User: Which surface of the HEPN domain-containing protein from Adlercreutzia does this nanobody cover? Here are the sequences.

Target: MNSDPDYLGGQASFHAQQRAEKYAKAVALEVLGSYGRTHQIDDLIEAVAQAKEIEVPEEILDHAAQLSAYVTMARYPAGFEISAEDAREAIAYSDEVVGFLVDIGFGKILGMEGE

Starting nanobody: QVQLVESGGGLVQAGDSLRLSCAASGRPSRLLGMAWFRQAPGKEREFVAAIEKPFGPEYYADSVRGRFTISKDNAKNTVNLRMNSLKSEDTAIYYCAADRRAIGIPEIERFSEDYWGQGTQVTVSS

A model of the two together, with the target as the first chain:
């Protein structure tokens, strides 16, 4: 009946990573025409930003890199659980990263070349 | 750039304990895995232990399980290896390594080795 907080935290964290990765790949496809084989969200952000001559805040790259850790959750040792605090952080990082991707990828609010 | 600096090596007696530290500098926040490897004279480098940064799952080689403990201090960007019940077979140069990718258990022994320290000598005498 009531949710297991650690089970929901793991699902929420994985979903947060998947959402950010999907946005990163969609923006990379729109801007670059491809996104390669990477799950590394920070690499996709750098590639898109370089193509659009936009400087990426270091915190965005750091948070995007940390999100990529959730892609390997299925390979973690049996019984390993992600805390509710880690899940909330993952969701916050995902929202921040997706917002940045939308801004640089779809461009109209940022104007031409980041203004 | 990311730099890794090991410390804490030395000469000890069999049965003693020793703590190694690895400090990461540069842009360490993009590192998702940190590990210890060792190389004894005339042997190939072998995996010892690894830890994944945000969540801390720990992995150990069978030869050290139960005797060695890897831990992290995220505030200092350091990873430590506490080595208990040391044996002469543990004599080696110990290297810290780091990777930008989170690597599950099947891939940990093939750590991509994006960054390596210069090593610290551990010598265990009888």
């Amino acid at each position: 009946m009531n949710s297991d907080p650690d089970y929901l935290g793991g699902q929420a964290s994985f979903h947060a990573q998947q959402r950010a990765e999907k946005y990163a790949k969609a923006v990379a496809l729109e801007v670059l025409g491809s996104y390669g084989r990477t799950h590394q969200i920070d690499d996709l952000i750098e590639a898109v930003a370089q193509a659009k001559e936009i400087e990426v805040p270091e915190e965005i790259l750091d948070h995007a890199a940390q999100l990529s850790a959730y892609v390997t959750m299925a390979r973690y040792p049996a019984g390993f659980e992600i805390s509710a605090e880690d899940a909330r952080e993952a969701i916050a990082y995902s929202d921040e990263v997706v917002g940045f991707l939308v801004d640089i990828g779809f461009g109209k609010i940022l104007g031409m070349e980041g203004e | 750039q990311v730099q890794l600096v090991e410390s804490g090596g030395g000469l000890v007696q069999a049965g003693d304990s020793l703590r190694l530290s690895c400090a990461a500098s540069g842009r360490p926040s993009r590192l998702l895995g940190m590990a210890w490897f060792r190389q004894a004279p005339g042997k190939e480098r072998e995996f010892v232990a690894a830890i994944e940064k945000p969540f801390g799952p720990e992995y150990y080689a069978d030869s050290v399980r139960g005797r060695f403990t890897i831990s992290k201090d995220n505030a200092k960007n350091t990873v430590n290896l506490r080595m208990n019940s040391l044996k002469s077979e543990d004599t080696a140069i110990y290297y810290c390594a780091a990777d930008r990718r989170a690597i599950g258990i099947p891939e940990i022994e093939r750590f991509s080795e994006d960054y390596w320290g210069q090593g610290t000598q551990v010598t265990v005498s009888s």

Expert: It covers a mostly helical face and an adjoining loop. At one end lie the target's acidic D42, D43, E46, E58 and D62, met by the binder's CDR1 and by R100 of CDR3. The target's small A65 and A69 occupy the middle. Beyond them, CDR2 rests on a largely hydrophobic patch formed by the target's Y70 and its loop residues Y76, P77, F80 and I82.

Numbering runs sequentially along each chain, not by an antibody scheme. Every structure and effect described here is computed, and none comes from a binding measurement.

User: After S29G, is the binder predicted to bind more or less avidly?

Expert: Far more avidly, it seems, and this variant becomes the incumbent. S29, in CDR1, hydrogen-bonds to the target's D62, whereas glycine only grazes D62 and Q66. The binder's P54 also loses touch with the target's A69. Lost contacts do not explain a gain, but glycine may let the loop adopt a backbone shape that suits this surface.

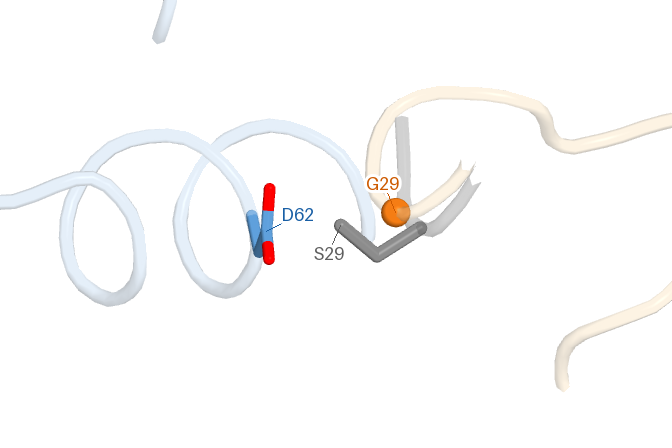
S29G beside the target's D62, with the old side chain gray, the new one orange and target residues blue. The close-ups each come from a single predicted structure, whose polar contacts are dashed; the description keeps to bonds found in a majority of the models.

User: How does a variant with R30G and P57F compare with the incumbent in predicted affinity?

Expert: It falls far short, with no reliable binding pose. In the incumbent, R30 of CDR1 forms salt bridges with the target's D42, D43 and E46 and lies against L61 and A65. P57, in CDR2, rests on the target's Y76, P77 and F80. Stripping the charge from R30 is a plausible cause, though this pair cannot separate the mutations.

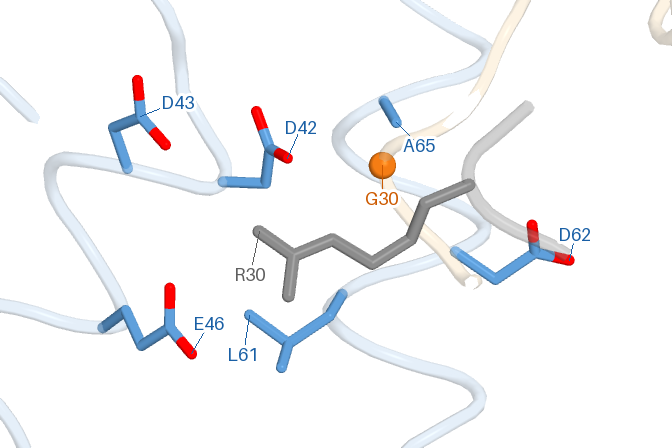
R30G with the target's D42, D43, E46, L61 and A65.

User: Where does L32F stand in predicted binding?

Expert: Far behind the incumbent. L32, in CDR1, sits against the target's A65 and A69, and with phenylalanine the binder cannot be placed with any certainty. Alanines leave a partner close to the helix backbone, so there may be no room for a rigid ring.

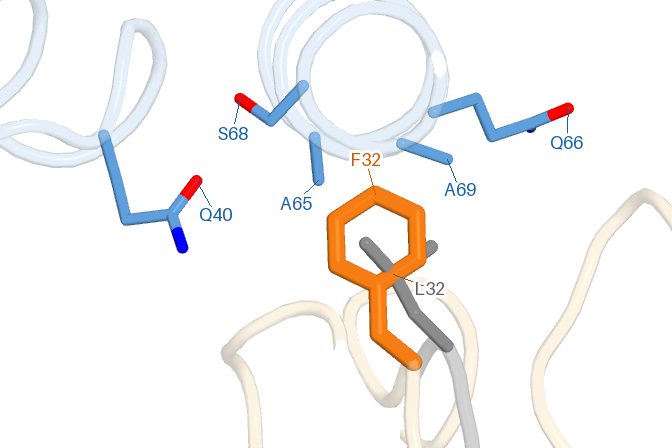
L32F near the target's A65, Q66, S68 and A69.

User: Suppose F55L and P57I are introduced together. What happens to binding?

Expert: It is predicted to improve, and both mutations enter the incumbent. In CDR2, L55 keeps phenylalanine's contacts with the target's Y70, Y76, F80, I82 and D86, but not A69. I57 covers the target's Y76, P77 and F80, as proline does. The binder's P54 now settles against the target's Q66, A69 and Y70, while its A102 leaves the target's T72. Branched aliphatic side chains may fit the aromatic patch more snugly, but neither mutation can be credited alone.

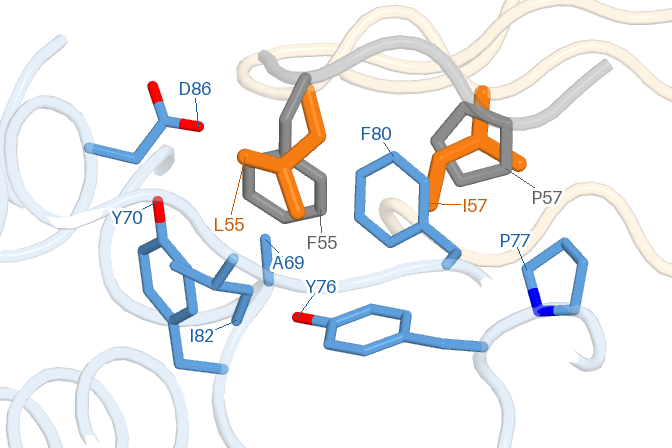
F55L and P57I against the target's Y70, Y76, P77, F80 and I82.

User: Would I103E hurt the binder's grip?

Expert: No, predicted binding holds steady, and the incumbent stays. I103, in CDR3, has no lasting contact with the target, and glutamate only brushes the target's R75. That arginine gains a salt bridge from the binder's E52 and a backbone hydrogen bond from its A102, which leaves the target's A69. These exchanges apparently bring no net benefit.

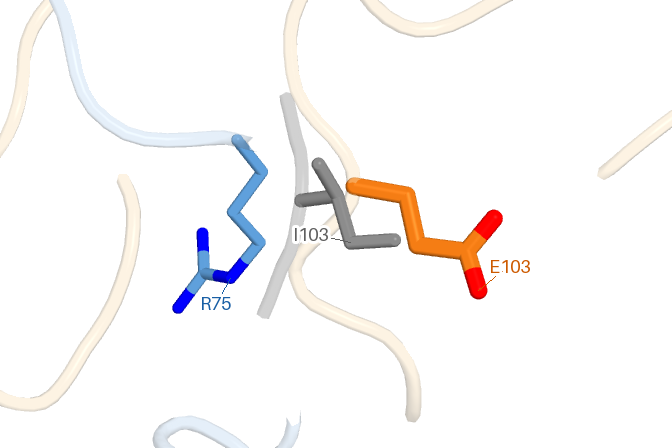
I103E near the target's R75.

User: With G29W and L55F, is binding expected to be more or less avid?

Expert: Much less avid. Where G29 just skims the target's D62, tryptophan spreads over D42, E46, E58, L61 and D62. The binder's R27 and K53 gain salt bridges to the target's E46 and D62, respectively, but its R30 no longer nestles against D42, L61 and A65. F55 touches the same residues as leucine. I suspect tryptophan crowds R30 out of position, although the reversion at 55 may contribute.

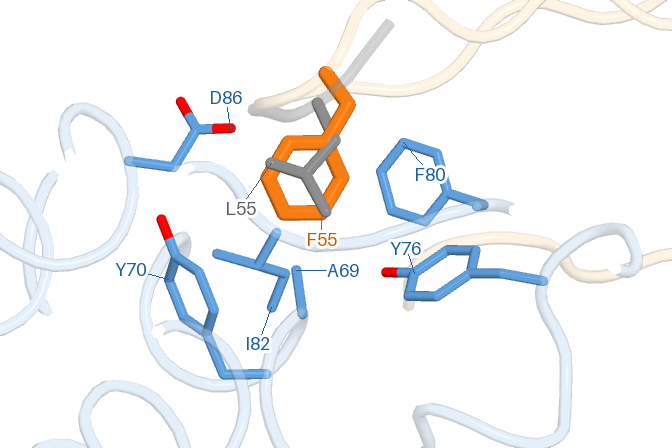
L55F with the target's Y70, Y76, F80, I82 and D86.

User: How does the variant carrying G29D and P54T compare with the incumbent?

Expert: Its predicted affinity is far lower, and no convincing complex emerges. Aspartate at 29 would put a negative charge beside the target's D62, inviting repulsion. Threonine at 54, in CDR2, brings a hydroxyl to where proline meets the target's Q66, A69 and Y70. Either could be responsible.

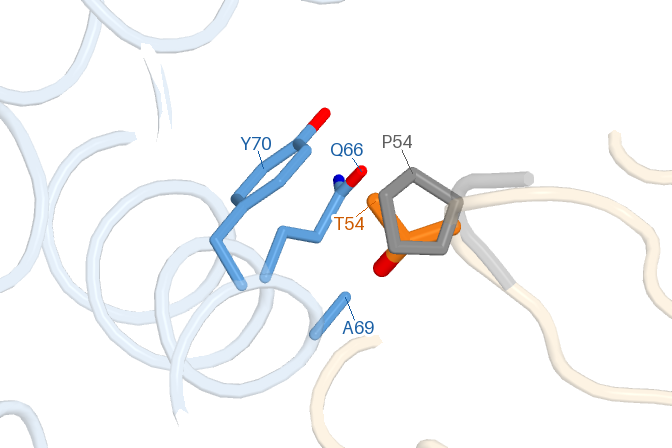
P54T beside the target's Q66, A69 and Y70.

User: Where does P54M stand?

Expert: Level with the incumbent in predicted binding, so it is not kept. Methionine retains the target's Q66 and A69 but loses Y70. The binder's G29 gains a backbone hydrogen bond to the target's Q66, while its A102 loses the target's A69. Position 54 apparently does not need proline's ring.

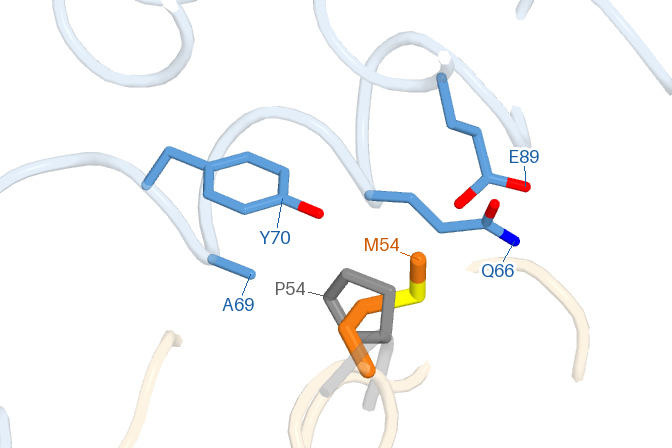
P54M with the target's Q66, A69 and Y70.

User: Suppose R30M and I57R go in. What happens then?

Expert: Binding is predicted to weaken sharply, leaving no dependable pose. Methionine resembles the greasy stem of R30 but cannot form salt bridges with the target's D42, D43 and E46. Arginine at 57 brings a charge to the target's nonpolar Y76, P77 and F80 patch. Both are plausible liabilities.

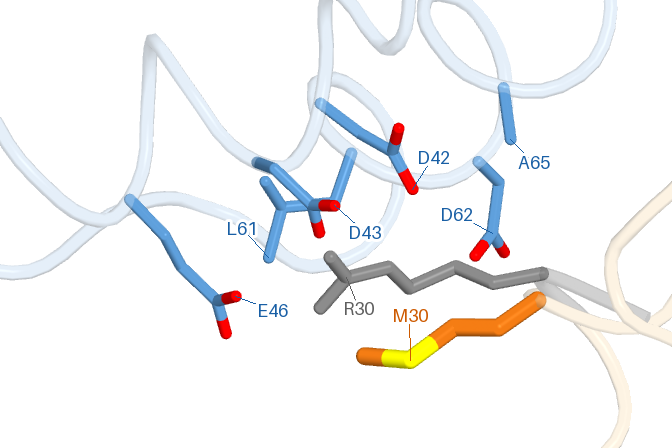
R30M, laid onto the earlier design's pose, with the target's D42, D43, E46, L61 and A65.

User: Would R30Y by itself hurt the grip?

Expert: Yes, severely, by prediction, and the binder finds no settled position. Tyrosine offers bulk and a hydroxyl, but no positive charge for the target's D42, D43 and E46. As a lone mutation, it shows that changing R30 is enough to undo the modelled complex.

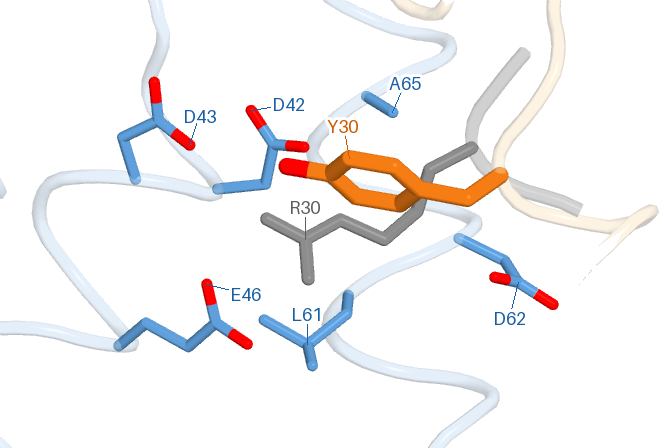
R30Y, laid onto the earlier design's pose, near the target's D42, D43, E46 and L61.

User: After R30S, is binding more or less avid?

Expert: Far less avid in the prediction, again without a trustworthy pose. Serine lacks both the charge to pair with the target's acidic cluster and the length to lie along L61 and A65. Since small and large replacements both fare badly, the loss of arginine itself seems to be the problem.

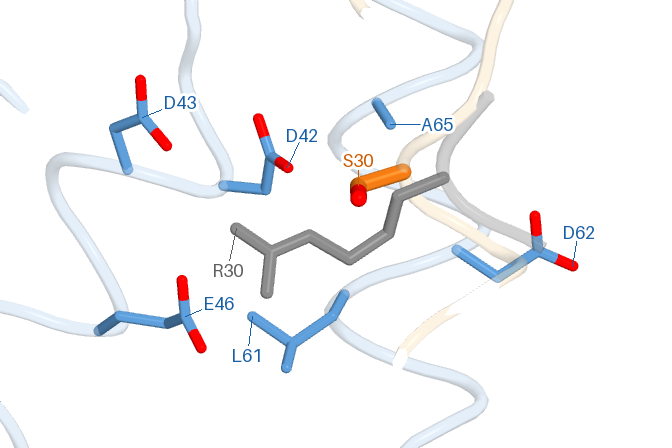
R30S with the target's D42, D43, E46, L61 and A65.

User: How does Y59S compare with the incumbent?

Expert: It matches it closely in predicted affinity and is not adopted. Y59, in CDR2, makes only glancing contact with the target's P77, and serine makes none that persists. The ring probably contributes little at this edge of the interface.

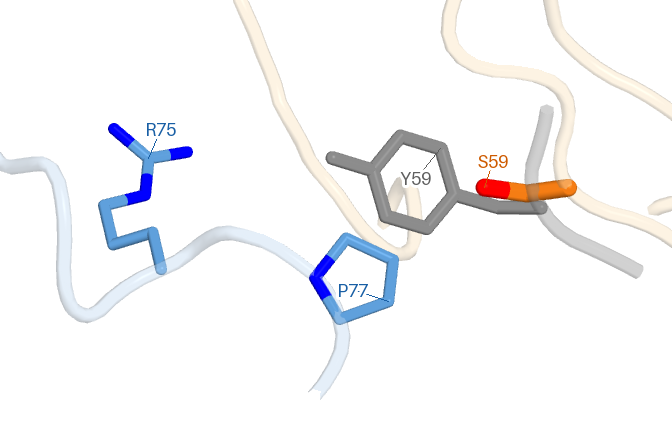
Y59S near the target's R75 and P77.

User: Where does a variant with L32Q and I57V stand?

Expert: Behind the incumbent in predicted binding. L32 now lies against the target's A65 and Q66, whereas glutamine meets A65 and A69. The shorter V57 keeps the target's Y76 and F80 but loses P77, and the binder's E52 gains a hydrogen bond to Y76. A polar amide on the alanines, thinner coverage of the loop, or both could explain the decline.

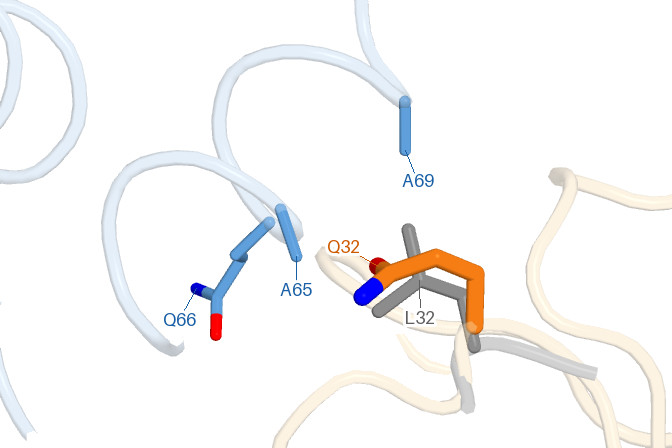
L32Q with the target's A65, Q66 and A69.

User: Suppose G29T is combined with R30Y. What happens to binding?

Expert: It is expected to weaken greatly, and no credible pose is found. Threonine adds a branched side chain near the target's D62, while tyrosine removes the charge facing D42, D43 and E46. R30Y does comparable damage alone, so all we learn of threonine is that it offers no rescue.

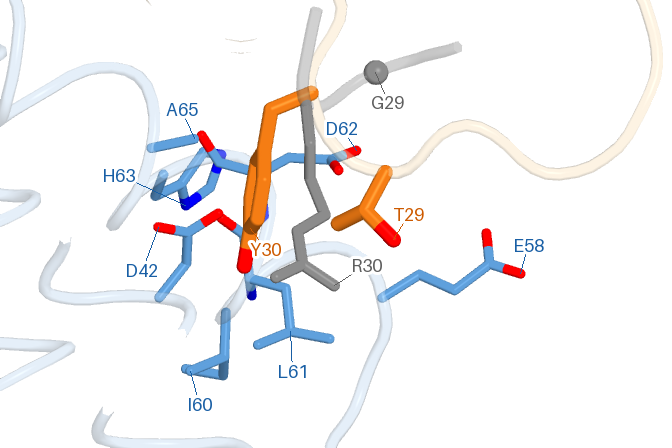
G29T and R30Y, laid onto the earlier design's pose, near the target's D42, E58, L61, D62 and A65.

User: Would R30S with I57Y hurt the grip?

Expert: Yes, the predicted loss is large, and the binder's placement is uncertain. Tyrosine at 57 could in principle stack with the target's Y76 or F80, but it does not make up for serine at 30. Because R30S alone is so costly, the tyrosine's own effect stays hidden.

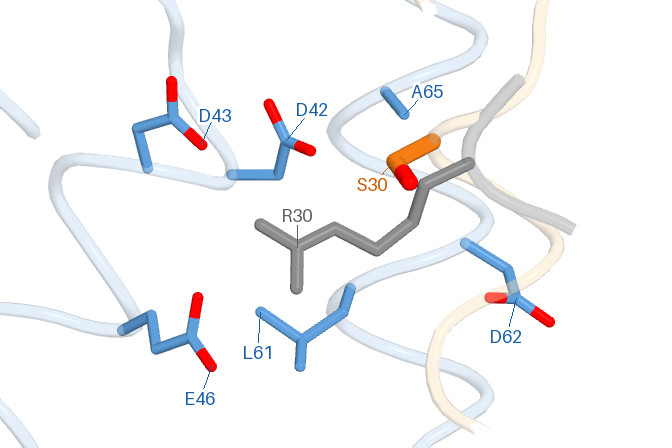
R30S beside the target's D42, D43, E46, L61 and A65.

User: After E52Q and P54V, is binding more or less avid?

Expert: More avid, the prediction suggests, and this variant becomes the incumbent. In CDR2, E52 has no stable target contact, and glutamine lightly touches the target's A69. V54 keeps proline's contacts with the target's Q66, A69 and Y70. The binder's L32 gains the target's S68, while its A102 leaves the target's A69.

Such small shifts hardly explain the gain. Removing a negative charge near an acidic target may help, as may valine's fit against the helix, but neither mutation is tested alone.

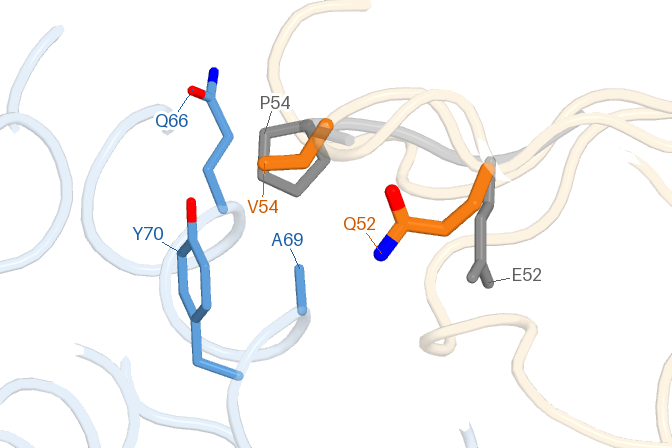
E52Q and P54V with the target's Q66, A69 and Y70.

User: How does a variant with Q52N and I57T compare with the incumbent?

Expert: It falls far short in predicted affinity. N52 brushes the target's A69 much as glutamine does. T57, however, gives up isoleucine's close fit on the target's Y76, P77 and F80 and only skims M73 and F80. The binder's L55 loses the target's Y76 too. The contacts point to the smaller, polar threonine loosening this patch, though asparagine is not cleared.

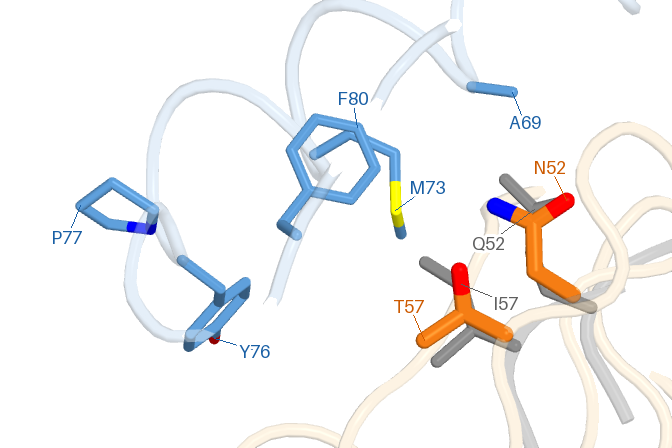
Q52N and I57T with the target's A69, M73, Y76, P77 and F80.

User: Which design is best overall?

Expert: The incumbent, carrying S29G, E52Q, P54V, F55L and P57I. It is predicted to bind far better than the starting nanobody, though its modelled interface is only moderately certain.

Its sequence is: QVQLVESGGGLVQAGDSLRLSCAASGRPGRLLGMAWFRQAPGKEREFVAAIQKVLGIEYYADSVRGRFTISKDNAKNTVNLRMNSLKSEDTAIYYCAADRRAIGIPEIERFSEDYWGQGTQVTVSS

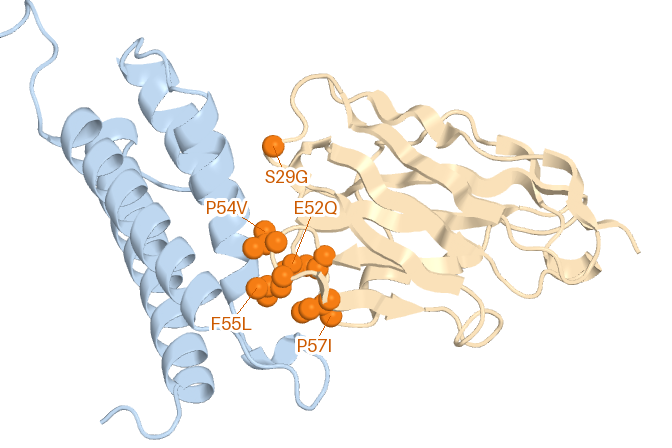
The whole final complex, with the target pale blue, the binder pale orange and side chains that differ from the start as orange spheres.

User: What does this target want from a binder?

Expert: The predictions favor positive charge at the acidic end and aliphatic side chains across the rest. The binder's R30 is the clearest requirement, pairing with the target's D42, D43 and E46. The binder's R100 also pairs with D42 and D43, and its A102 backbone and E107 engage the target's R75, though those binder positions go untested.

In the binder, the predictions favor glycine at 29, leucine at 32 against the helix, and neutral glutamine at 52 together with valine at 54. Leucine at 55 and isoleucine at 57, as a pair, suit the target's Y70, Y76, P77 and F80. Binder positions 59 and 103 seem to matter little.

They argue against replacing R30 or putting phenylalanine at 32. With less certainty, since the evidence comes from paired mutations, they also disfavor bulk or negative charge at 29, a polar residue at 32, and a shorter or polar side chain in place of I57.